The binding site on small ribosomal subunit protein bS6 from Candidatus Desantisbacteria posed a problem of mixed chemistry. Its β-strands and neighbouring loops placed aliphatic and aromatic side chains among glutamates, arginines and lysines, so a binder had to cover nonpolar surface while leaving charged groups either paired or within reach of water.

The target sequence was: MLRNYECVLVLDVVATDEEKEGIIQKIKEMLIQNQGEIEKVEEWGKRALAYSIKKKNEGNYLWLALKGNPELVKDMESYLKLNERILRHLILTRKVPAKIKIQKVKPKEMSANEQR

The starting design, a helical minibinder of 86 residues, was: GFEEYLRALYNFFGVEELKEFAKSKYPDLSDSQIDRLVEGTLRKFARILEKNPENPGKALYAAGINTNPEIVEREFEKERDRILNQ

In silico complex, binder last:
Amino acid sequence: MLRNYECVLVLDVVATDEEKEGIIQKIKEMLIQNQGEIEKVEEWGKRALAYSIKKKNEGNYLWLALKGNPELVKDMESYLKLNERILRHLILTRKVPAKIKIQKVKPKEMSANEQR
Amino acid sequence: GFEEYLRALYNFFGVEELKEFAKSKYPDLSDSQIDRLVEGTLRKFARILEKNPENPGKALYAAGINTNPEIVEREFEKERDRILNQ
Repeated sequence: MLRNYECVLVLDVVATDEEKEGIIQKIKEMLIQNQGEIEKVEEWGKRALAYSIKKKNEGNYLWLALKGNPELVKDMESYLKLNERILRHLILTRKVPAKIKIQKVKPKEMSANEQR
Repeated sequence: GFEEYLRALYNFFGVEELKEFAKSKYPDLSDSQIDRLVEGTLRKFARILEKNPENPGKALYAAGINTNPEIVEREFEKERDRILNQ
């Protein structure tokens, strides 16, 4: 059903703050259509790249924690691949520990929703 | 799983750009040796992802692999030595 993902984006440093927010908003819209959400956005900032990517030597890094259907990855990759401001992307499944109460009462939200 | 991680890394690093980088550092290696170098190096990176399943991409970034050419070159050099030394 819903799964936990992380997404690392490497943006061209020429991308404006408006373009960056537009990318985040587009991802949010795709998540809503896939019954998901953005749980967290971290801006890691501008960094040198280890080697040139599309003749660029710097990238602006974003990290997102996401929740969504497995179909989400396919839709996101199609969008991210076509966006000229996105130099690279990495979408990976995350294993988030289930929240377990001390007295072994039923887990609230995690384990049932993480099973298929 | 590991194969999923490896596939994602091939895409993320851009295997052709990574091969070009490797060729620039080791012009005397054959194309097949460059392919083995890149694959072996990406397999090492995939193991980092495996060992950090809660936030694998953060762990990769924290290792400096994407942002520090010296780290990529060091891993390339180790893999090259392995290929050439049996």

All structures and binding outcomes here were computer predictions rather than measurements. Each candidate was made from the best design so far, called the incumbent, and compared with it. Substitutions always refer to the binder.

## Candidate 1: F21H and N66G

When F21H and N66G were applied to the starting design, predicted binding stayed flat. In helix 2, histidine lay against target Tyr51 as phenylalanine had. Glycine at loop position 66 gave up packing with target Tyr61 but kept the backbone hydrogen bond to target Ala50, which suggested that the asparagine side chain was dispensable. Neither substitution was retained.

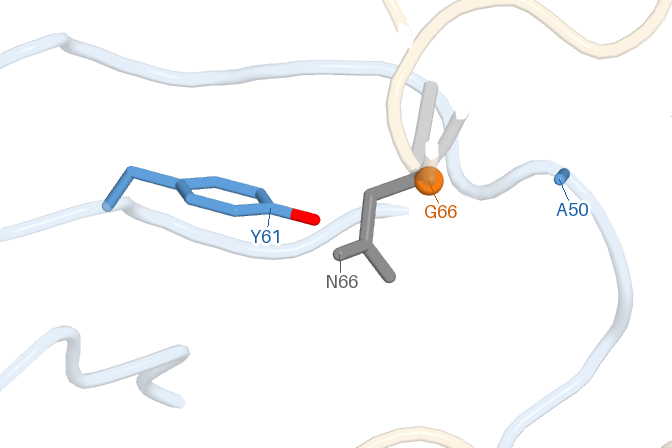
N66G is shown with the old side chain in gray, the new residue in orange, and target Ala50 and Tyr61 in blue. Here and below, any dashes link polar atoms that lie close in one sampled model; the text follows the consensus of the predictions, so the two can differ.

## Candidate 2: Y5F and P53Q

Against the incumbent, Y5F with P53Q likely tied on predicted binding and was set aside. In helix 1, Phe5 still covered target Leu92 without the tyrosine hydroxyl. In the binder's loop, Gln53 preserved both the packing against target Lys95 and the hydrogen bond between their backbones, which uses no side-chain atoms.

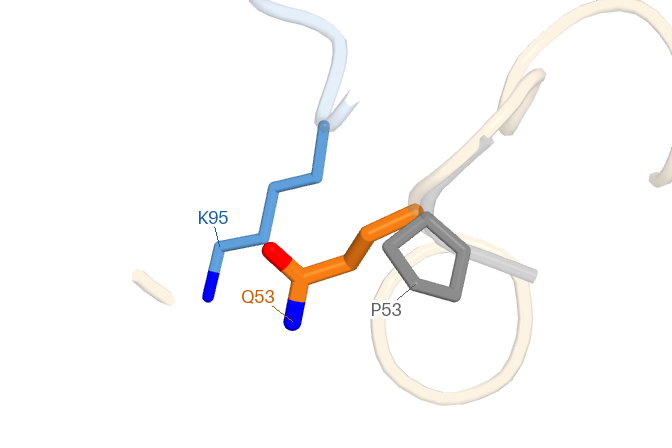
P53Q is shown beside target Lys95.

## Candidate 3: Y61W and P69E

Y61W with P69E seemed neutral for modelled binding. The tryptophan in helix 4 still met target Trp44, Arg47 and Tyr61, but lost the hydrogen bond to Arg47, while Glu69 in helix 5 only grazed target Ala50. Binder Tyr5 gained a hydrogen bond to the backbone of target Thr93, and binder Lys58 approached the like-charged target Lys40. Aromatic packing may have mattered more than the lost bond. The incumbent stood.

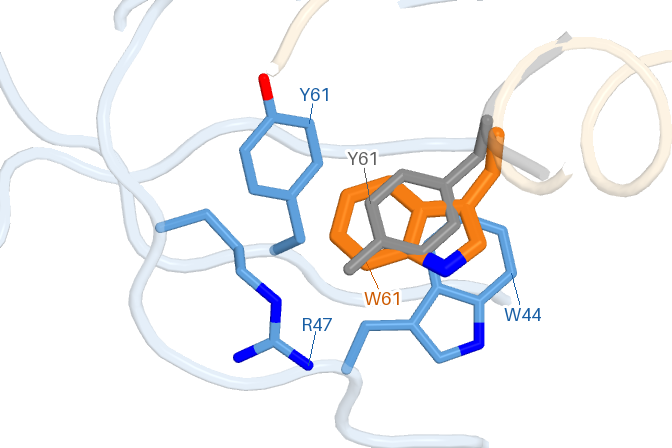
Y61W is shown with target Trp44, Arg47 and Tyr61.

## Candidate 4: P56Q and K58N

The predicted affinity with P56Q and K58N roughly equalled that of the incumbent, which was kept. Helix 4 lost the proline's packing on target Glu6 and Leu92, along with the lysine's salt bridge to target Glu42 and its contact with Trp44 and Trp63. The binder shifted, releasing its hydrogen bonds to target Arg94 and Lys95. Its Ala59 now engaged target Glu6 and its Leu60 reached target Trp44, perhaps in compensation.

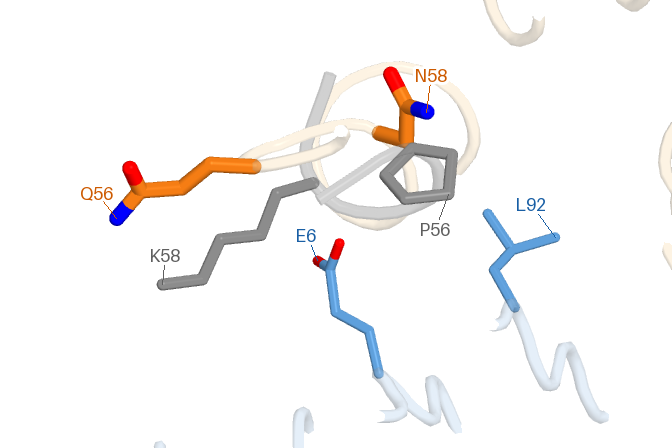
P56Q and K58N are shown near target Glu6 and Leu92, with the old binder laid onto the new pose.

## Candidate 5: K44S and N55S

With K44S and N55S, the complex was predicted to strengthen. Position 44 in helix 3 made no lasting contact with the target in either form. At loop position 55, asparagine had hydrogen-bonded to target Arg94, whereas the shorter serine only brushed Glu6, Trp63 and Arg94. These contacts did not explain the gain. Both serines were carried forward in the new incumbent.

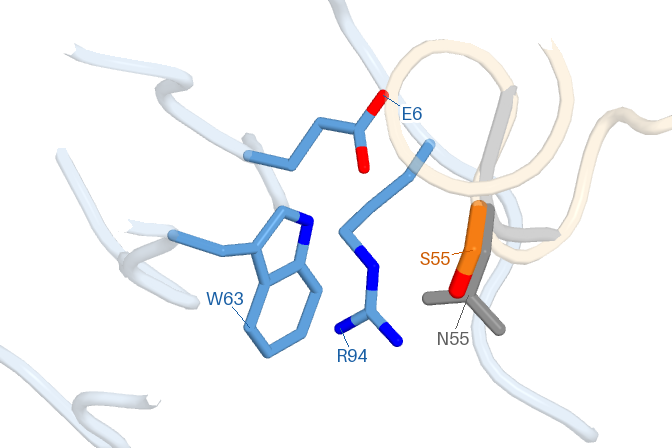
N55S is shown with target Glu6, Trp63 and Arg94.

## Candidate 6: E17A and L18M

When E17A and L18M were introduced, predicted binding fell, and the pair was discarded. Both helix 2 positions still touched target Tyr51. Binder Phe12 lost its backbone hydrogen bond to target Arg88, although binder Glu4 and Asn66 gained bonds to target Thr93 and Tyr61, respectively. Removing a negative charge near Arg88, or replacing leucine with a more flexible chain, could have been responsible.

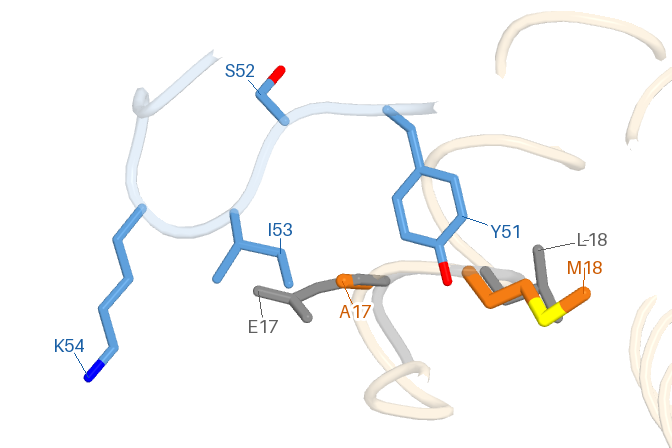
E17A and L18M are shown with target Tyr51, Ser52, Ile53 and Lys54.

## Candidate 7: L18H and P53I

Against the incumbent, L18H with P53I likely lost on predicted binding and was not kept. The isoleucine preserved the loop's contacts with target Lys95. The histidine added a hydrogen bond to target Tyr51, and binder Tyr5 added one to target Thr93, but binder Phe13 no longer rested against Tyr51. That ring may have been better served by nonpolar neighbours than by a polar partner.

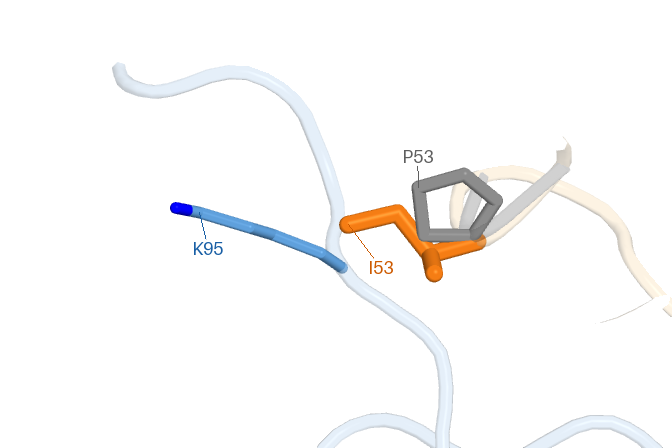
P53I is shown beside target Lys95.

## Candidate 8: T67W and P69A

T67W with P69A appeared to leave modelled binding unchanged, and the incumbent remained. Despite its size, tryptophan at loop position 67 packed only against target Arg47, whereas threonine had also reached target Tyr61. Alanine maintained the proline's contact with target Ala50. Neither original side chain seemed essential.

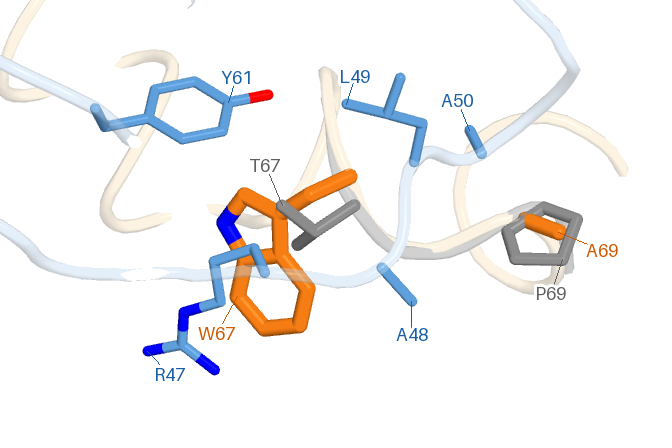
T67W and P69A are shown with target Arg47, Ala48, Leu49, Ala50 and Tyr61.

## Candidate 9: S55P and N66A

The predicted affinity with S55P and N66A trailed far behind that of the incumbent, and both were dropped. Binder Ala66 kept the backbone bond to target Ala50 and lost contact with target Tyr61, just as the tolerated glycine had. Binder Pro55 settled against target Arg94, but its loop lost backbone hydrogen bonds to Arg94 and Lys95, and binder Leu49 left target Leu92. Proline's restricted backbone may have distorted this loop, at a cost that new contacts from binder Glu4 did not repay.

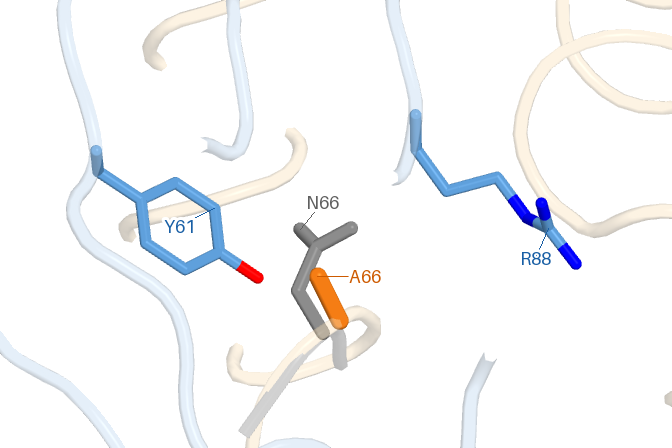
N66A is shown with target Tyr61 and Arg88.

## Candidate 10: P53L and K58A

Owing to P53L and K58A, the modelled complex weakened, so the incumbent stayed. The leucine kept the contacts with target Lys95. The alanine still touched target Trp44, but could neither pair with Glu42 nor reach Trp63. Lysine plausibly suited this patch by laying its methylene chain over the rings and offering its charge to the carboxylate. Its earlier replacement by asparagine had been tolerated, though in a shifted pose with other contacts.

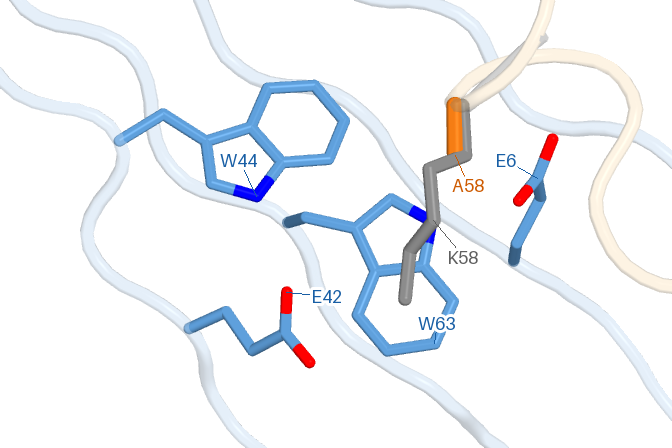
K58A is shown with target Glu6, Glu42, Trp44 and Trp63.

## Candidate 11: L18N and G57L

When L18N and G57L were applied, predicted binding dropped sharply, and neither was retained. Binder Asn18 remained against target Tyr51. In helix 4, Leu57 kept the backbone bond to target Glu6 and pressed against Glu6, Cys7, Val8, Leu90 and Leu92. However, binder Tyr61 parted from target Tyr61, and binder Asn66 lost its bond to target Ala50. The added bulk may have wedged the helix away from the sheet, although the polar residue at 18 could also have contributed.

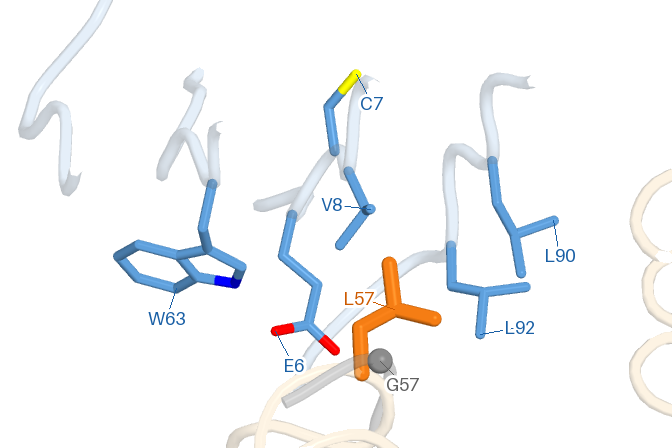
G57L is shown among target Glu6, Cys7, Val8, Trp63, Leu90 and Leu92.

## Candidate 12: F12L and E54R

Against the incumbent, F12L with E54R likely lost by a wide margin in predicted binding and was discarded. In helix 1, Phe12 had spanned target Val10, Arg88, His89 and Leu90. Leucine kept the backbone bond to Arg88 but packed only against Leu90, suggesting that it was too small for this patch. Binder Arg54 also lost the backbone bond to target Arg94 and brought positive charge to a basic region, so either substitution could have been costly.

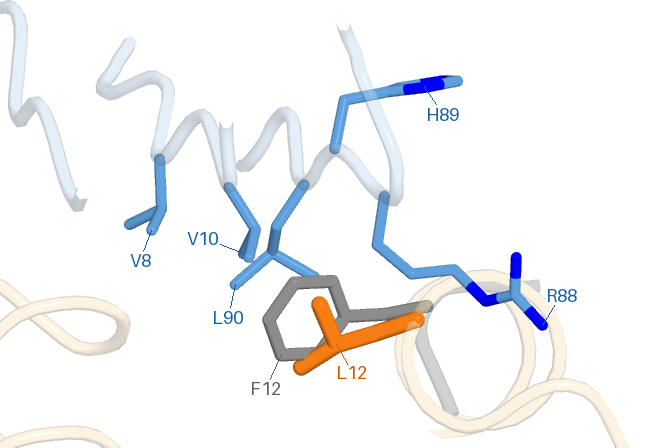
F12L is shown with target Val8, Val10, Arg88, His89 and Leu90.

## Candidate 13: N66P and V72I

N66P with V72I seemed to help modelled binding. Proline preserved the backbone bond to target Ala50 and the packing against target Tyr61, and may have stiffened the loop in a suitable shape. In helix 5, valine had scarcely reached target Ala50, whereas the larger isoleucine lay against target Tyr51. Binder Tyr5 also gained a bond to the backbone of target Thr93. The contributions could not be separated, and both substitutions entered the incumbent.

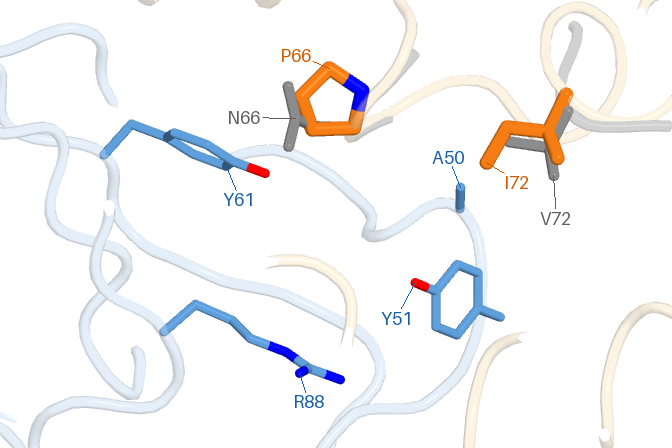
N66P and V72I are shown with target Ala50, Tyr51, Tyr61 and Arg88.

## Candidate 14: F12W and E54M

The affinity computed for F12W with E54M fell far short of the incumbent's, and the pair was rejected. Tryptophan kept the phenylalanine's contacts and added target Val8 and Tyr61. Methionine retained the backbone bond to target Arg94 and touched Lys95 as well as Pro97. The contacts thus offered no explanation, although the larger ring may have fitted with strain, or the glutamate's charge may have been missed.

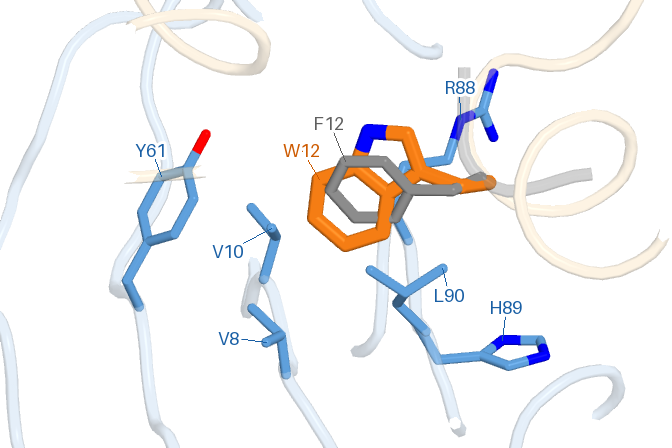
F12W is shown with target Val8, Val10, Tyr61, Arg88, His89 and Leu90.

## Candidate 15: F13I and L60F

With F13I and L60F, the complex was predicted to weaken, leaving the incumbent in place. In helix 1, Ile13 kept the backbone bond to target Tyr51 but no longer packed against it. In helix 4, Phe60 met target Leu90, which leucine had only skimmed. The cost may have come from placing a β-branched residue in a helix or from crowding at position 60.

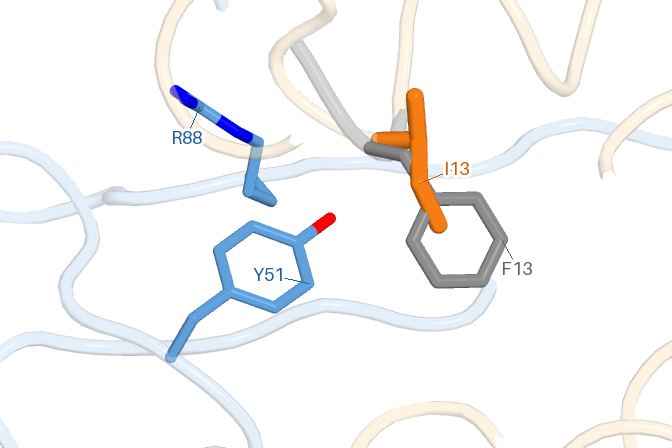
F13I is shown with target Tyr51 and Arg88.

## Candidate 16: F12L and F21I

When F12L and F21I were combined, predicted binding fell steeply, and neither was kept. Binder Ile21 still touched target Tyr51, but binder Leu12 retained only its packing and backbone bond with target Arg88. Binder Phe13 lost its hold on Tyr51, and binder Tyr5 its bond to target Thr93. This repeated large loss with F12L, under a different partner, pointed to the phenyl ring as an anchor for helix 1.

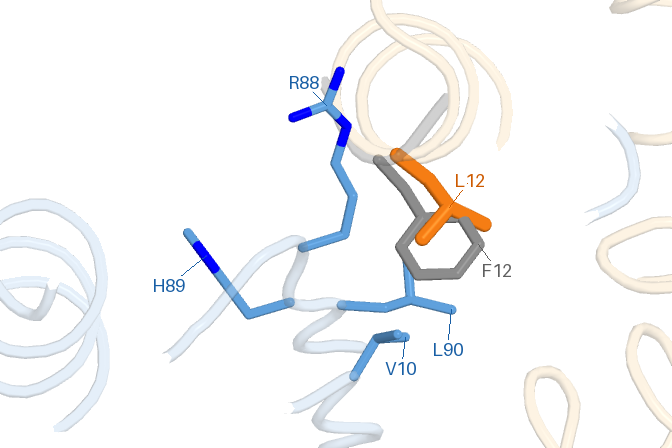
F12L is shown with target Val10, Arg88, His89 and Leu90.

## Candidate 17: L49W and P69Y

Against the incumbent, L49W with P69Y likely lost heavily on predicted binding and was set aside. Leu49 in helix 3 had rested on target Leu92, whereas tryptophan found no stable contact. Binder Tyr69 still met target Ala50, though binder Pro66 left target Tyr61. Since position 69 had tolerated glutamate and alanine, a poorly fitting tryptophan was the likelier cause, but the tyrosine's bulk could not be excluded.

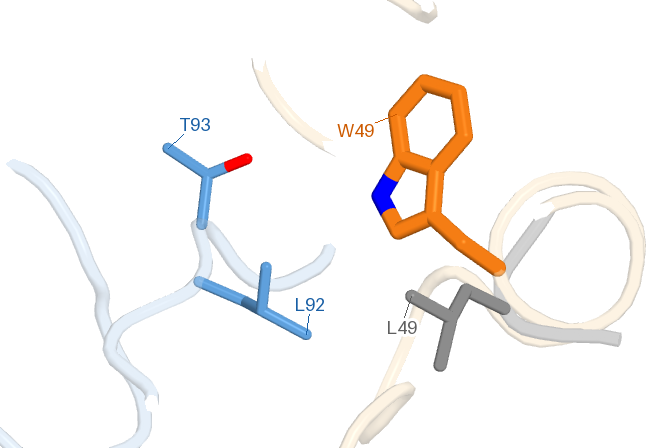
L49W is shown with target Leu92 and Thr93.

## Candidate 18: A8G and N68M

A8G with N68M appeared neutral for modelled binding, and the incumbent stood. Ala8 in helix 1 had only grazed target Leu90, Ile91 and Leu92, and glycine grazed Leu90 alone. Loop position 68 stayed at the fringe of target Ala50, while binder Glu4 gained contact with target Thr93. Both substituted positions seemed peripheral.

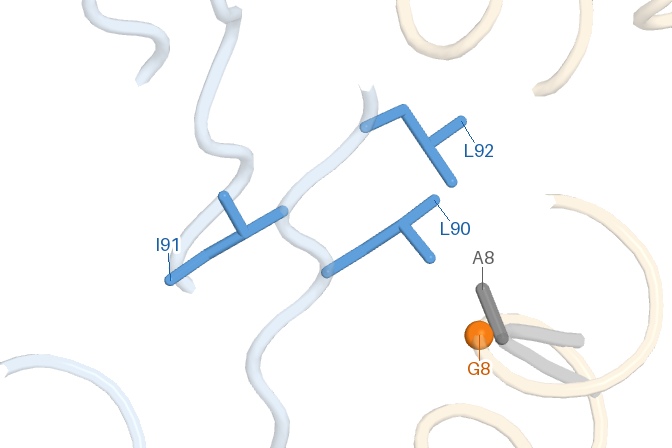
A8G is shown with target Leu90, Ile91 and Leu92.

## Candidate 19: F13L and T67S

The predicted affinity with F13L and T67S exceeded that of the incumbent, and both were adopted. Binder Leu13 kept the backbone bond to target Tyr51 without packing on it, and Ser67 exchanged threonine's packing on target Arg47 and Tyr61 for light contact from Arg47 to Ala50. New hydrogen bonds joined the backbone of binder Asn11 to target Arg88, and binder Tyr61 to the backbone of target Trp44. Binder Pro66 moved from target Tyr61 to Tyr51, while binder Tyr5 lost its bond to target Thr93. The smaller side chains may together have let the binder settle more favourably.

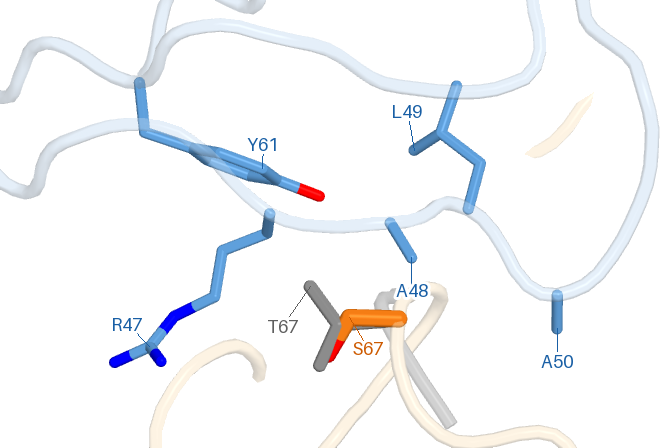
T67S is shown with target Arg47, Ala48, Leu49, Ala50 and Tyr61.

## The resulting design and the preferences of the site

The best design carried F13L, K44S, N55S, N66P, T67S and V72I. It was predicted to bind far better than the starting design, with a confidently modelled interface.

Its sequence was: GFEEYLRALYNFLGVEELKEFAKSKYPDLSDSQIDRLVEGTLRSFARILEKNPESPGKALYAAGIPSNPEIIEREFEKERDRILNQ

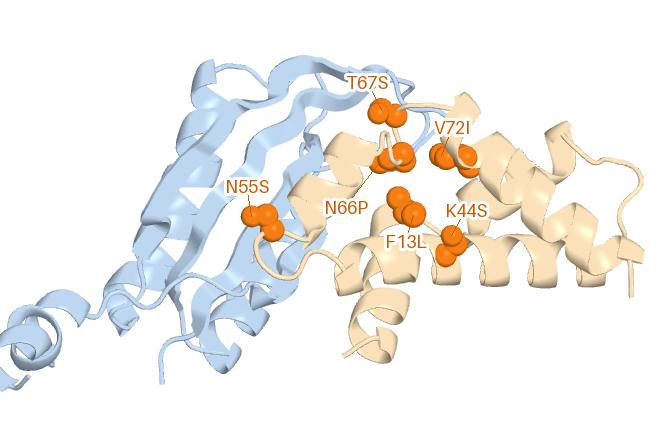
The final complex is shown with the target in pale blue, the binder in pale orange, and the side chains that differ from the start as orange spheres.

Because substitutions came in pairs, the preferences of single positions remained inferences. The predictions most consistently favoured phenylalanine at binder position 12, over target Val8, Val10, Arg88, His89 and Leu90; every candidate with leucine or tryptophan there fared far worse. Around target Tyr51 they favoured a largely nonpolar collar of binder Leu18, Phe21, Pro66 and Ile72, with Glu17 also pairing with target Arg88. Target Leu92 was covered by an aromatic residue at binder position 5 and leucine at 49.

Along helix 4, the predictions favoured glycine at 57, lysine at 58 against target Glu42, Trp44 and Trp63, and an aromatic ring at 61 against target Trp44, Arg47 and Tyr61. Backbone hydrogen bonds to target Glu6, Ala50, Tyr51, Arg88, Arg94 and Lys95 completed the interface, and serines at binder positions 55 and 67 accompanied gains despite making little contact.

The predictions argued against added bulk at binder positions 12, 49, 57 and possibly 60, proline at 55, and replacement of Leu18 or Glu54. Extra contacts often accompanied weaker predicted binding, and the site appeared to favour side chains sized to cover its nonpolar patches while leaving the backbone hydrogen bonds in place.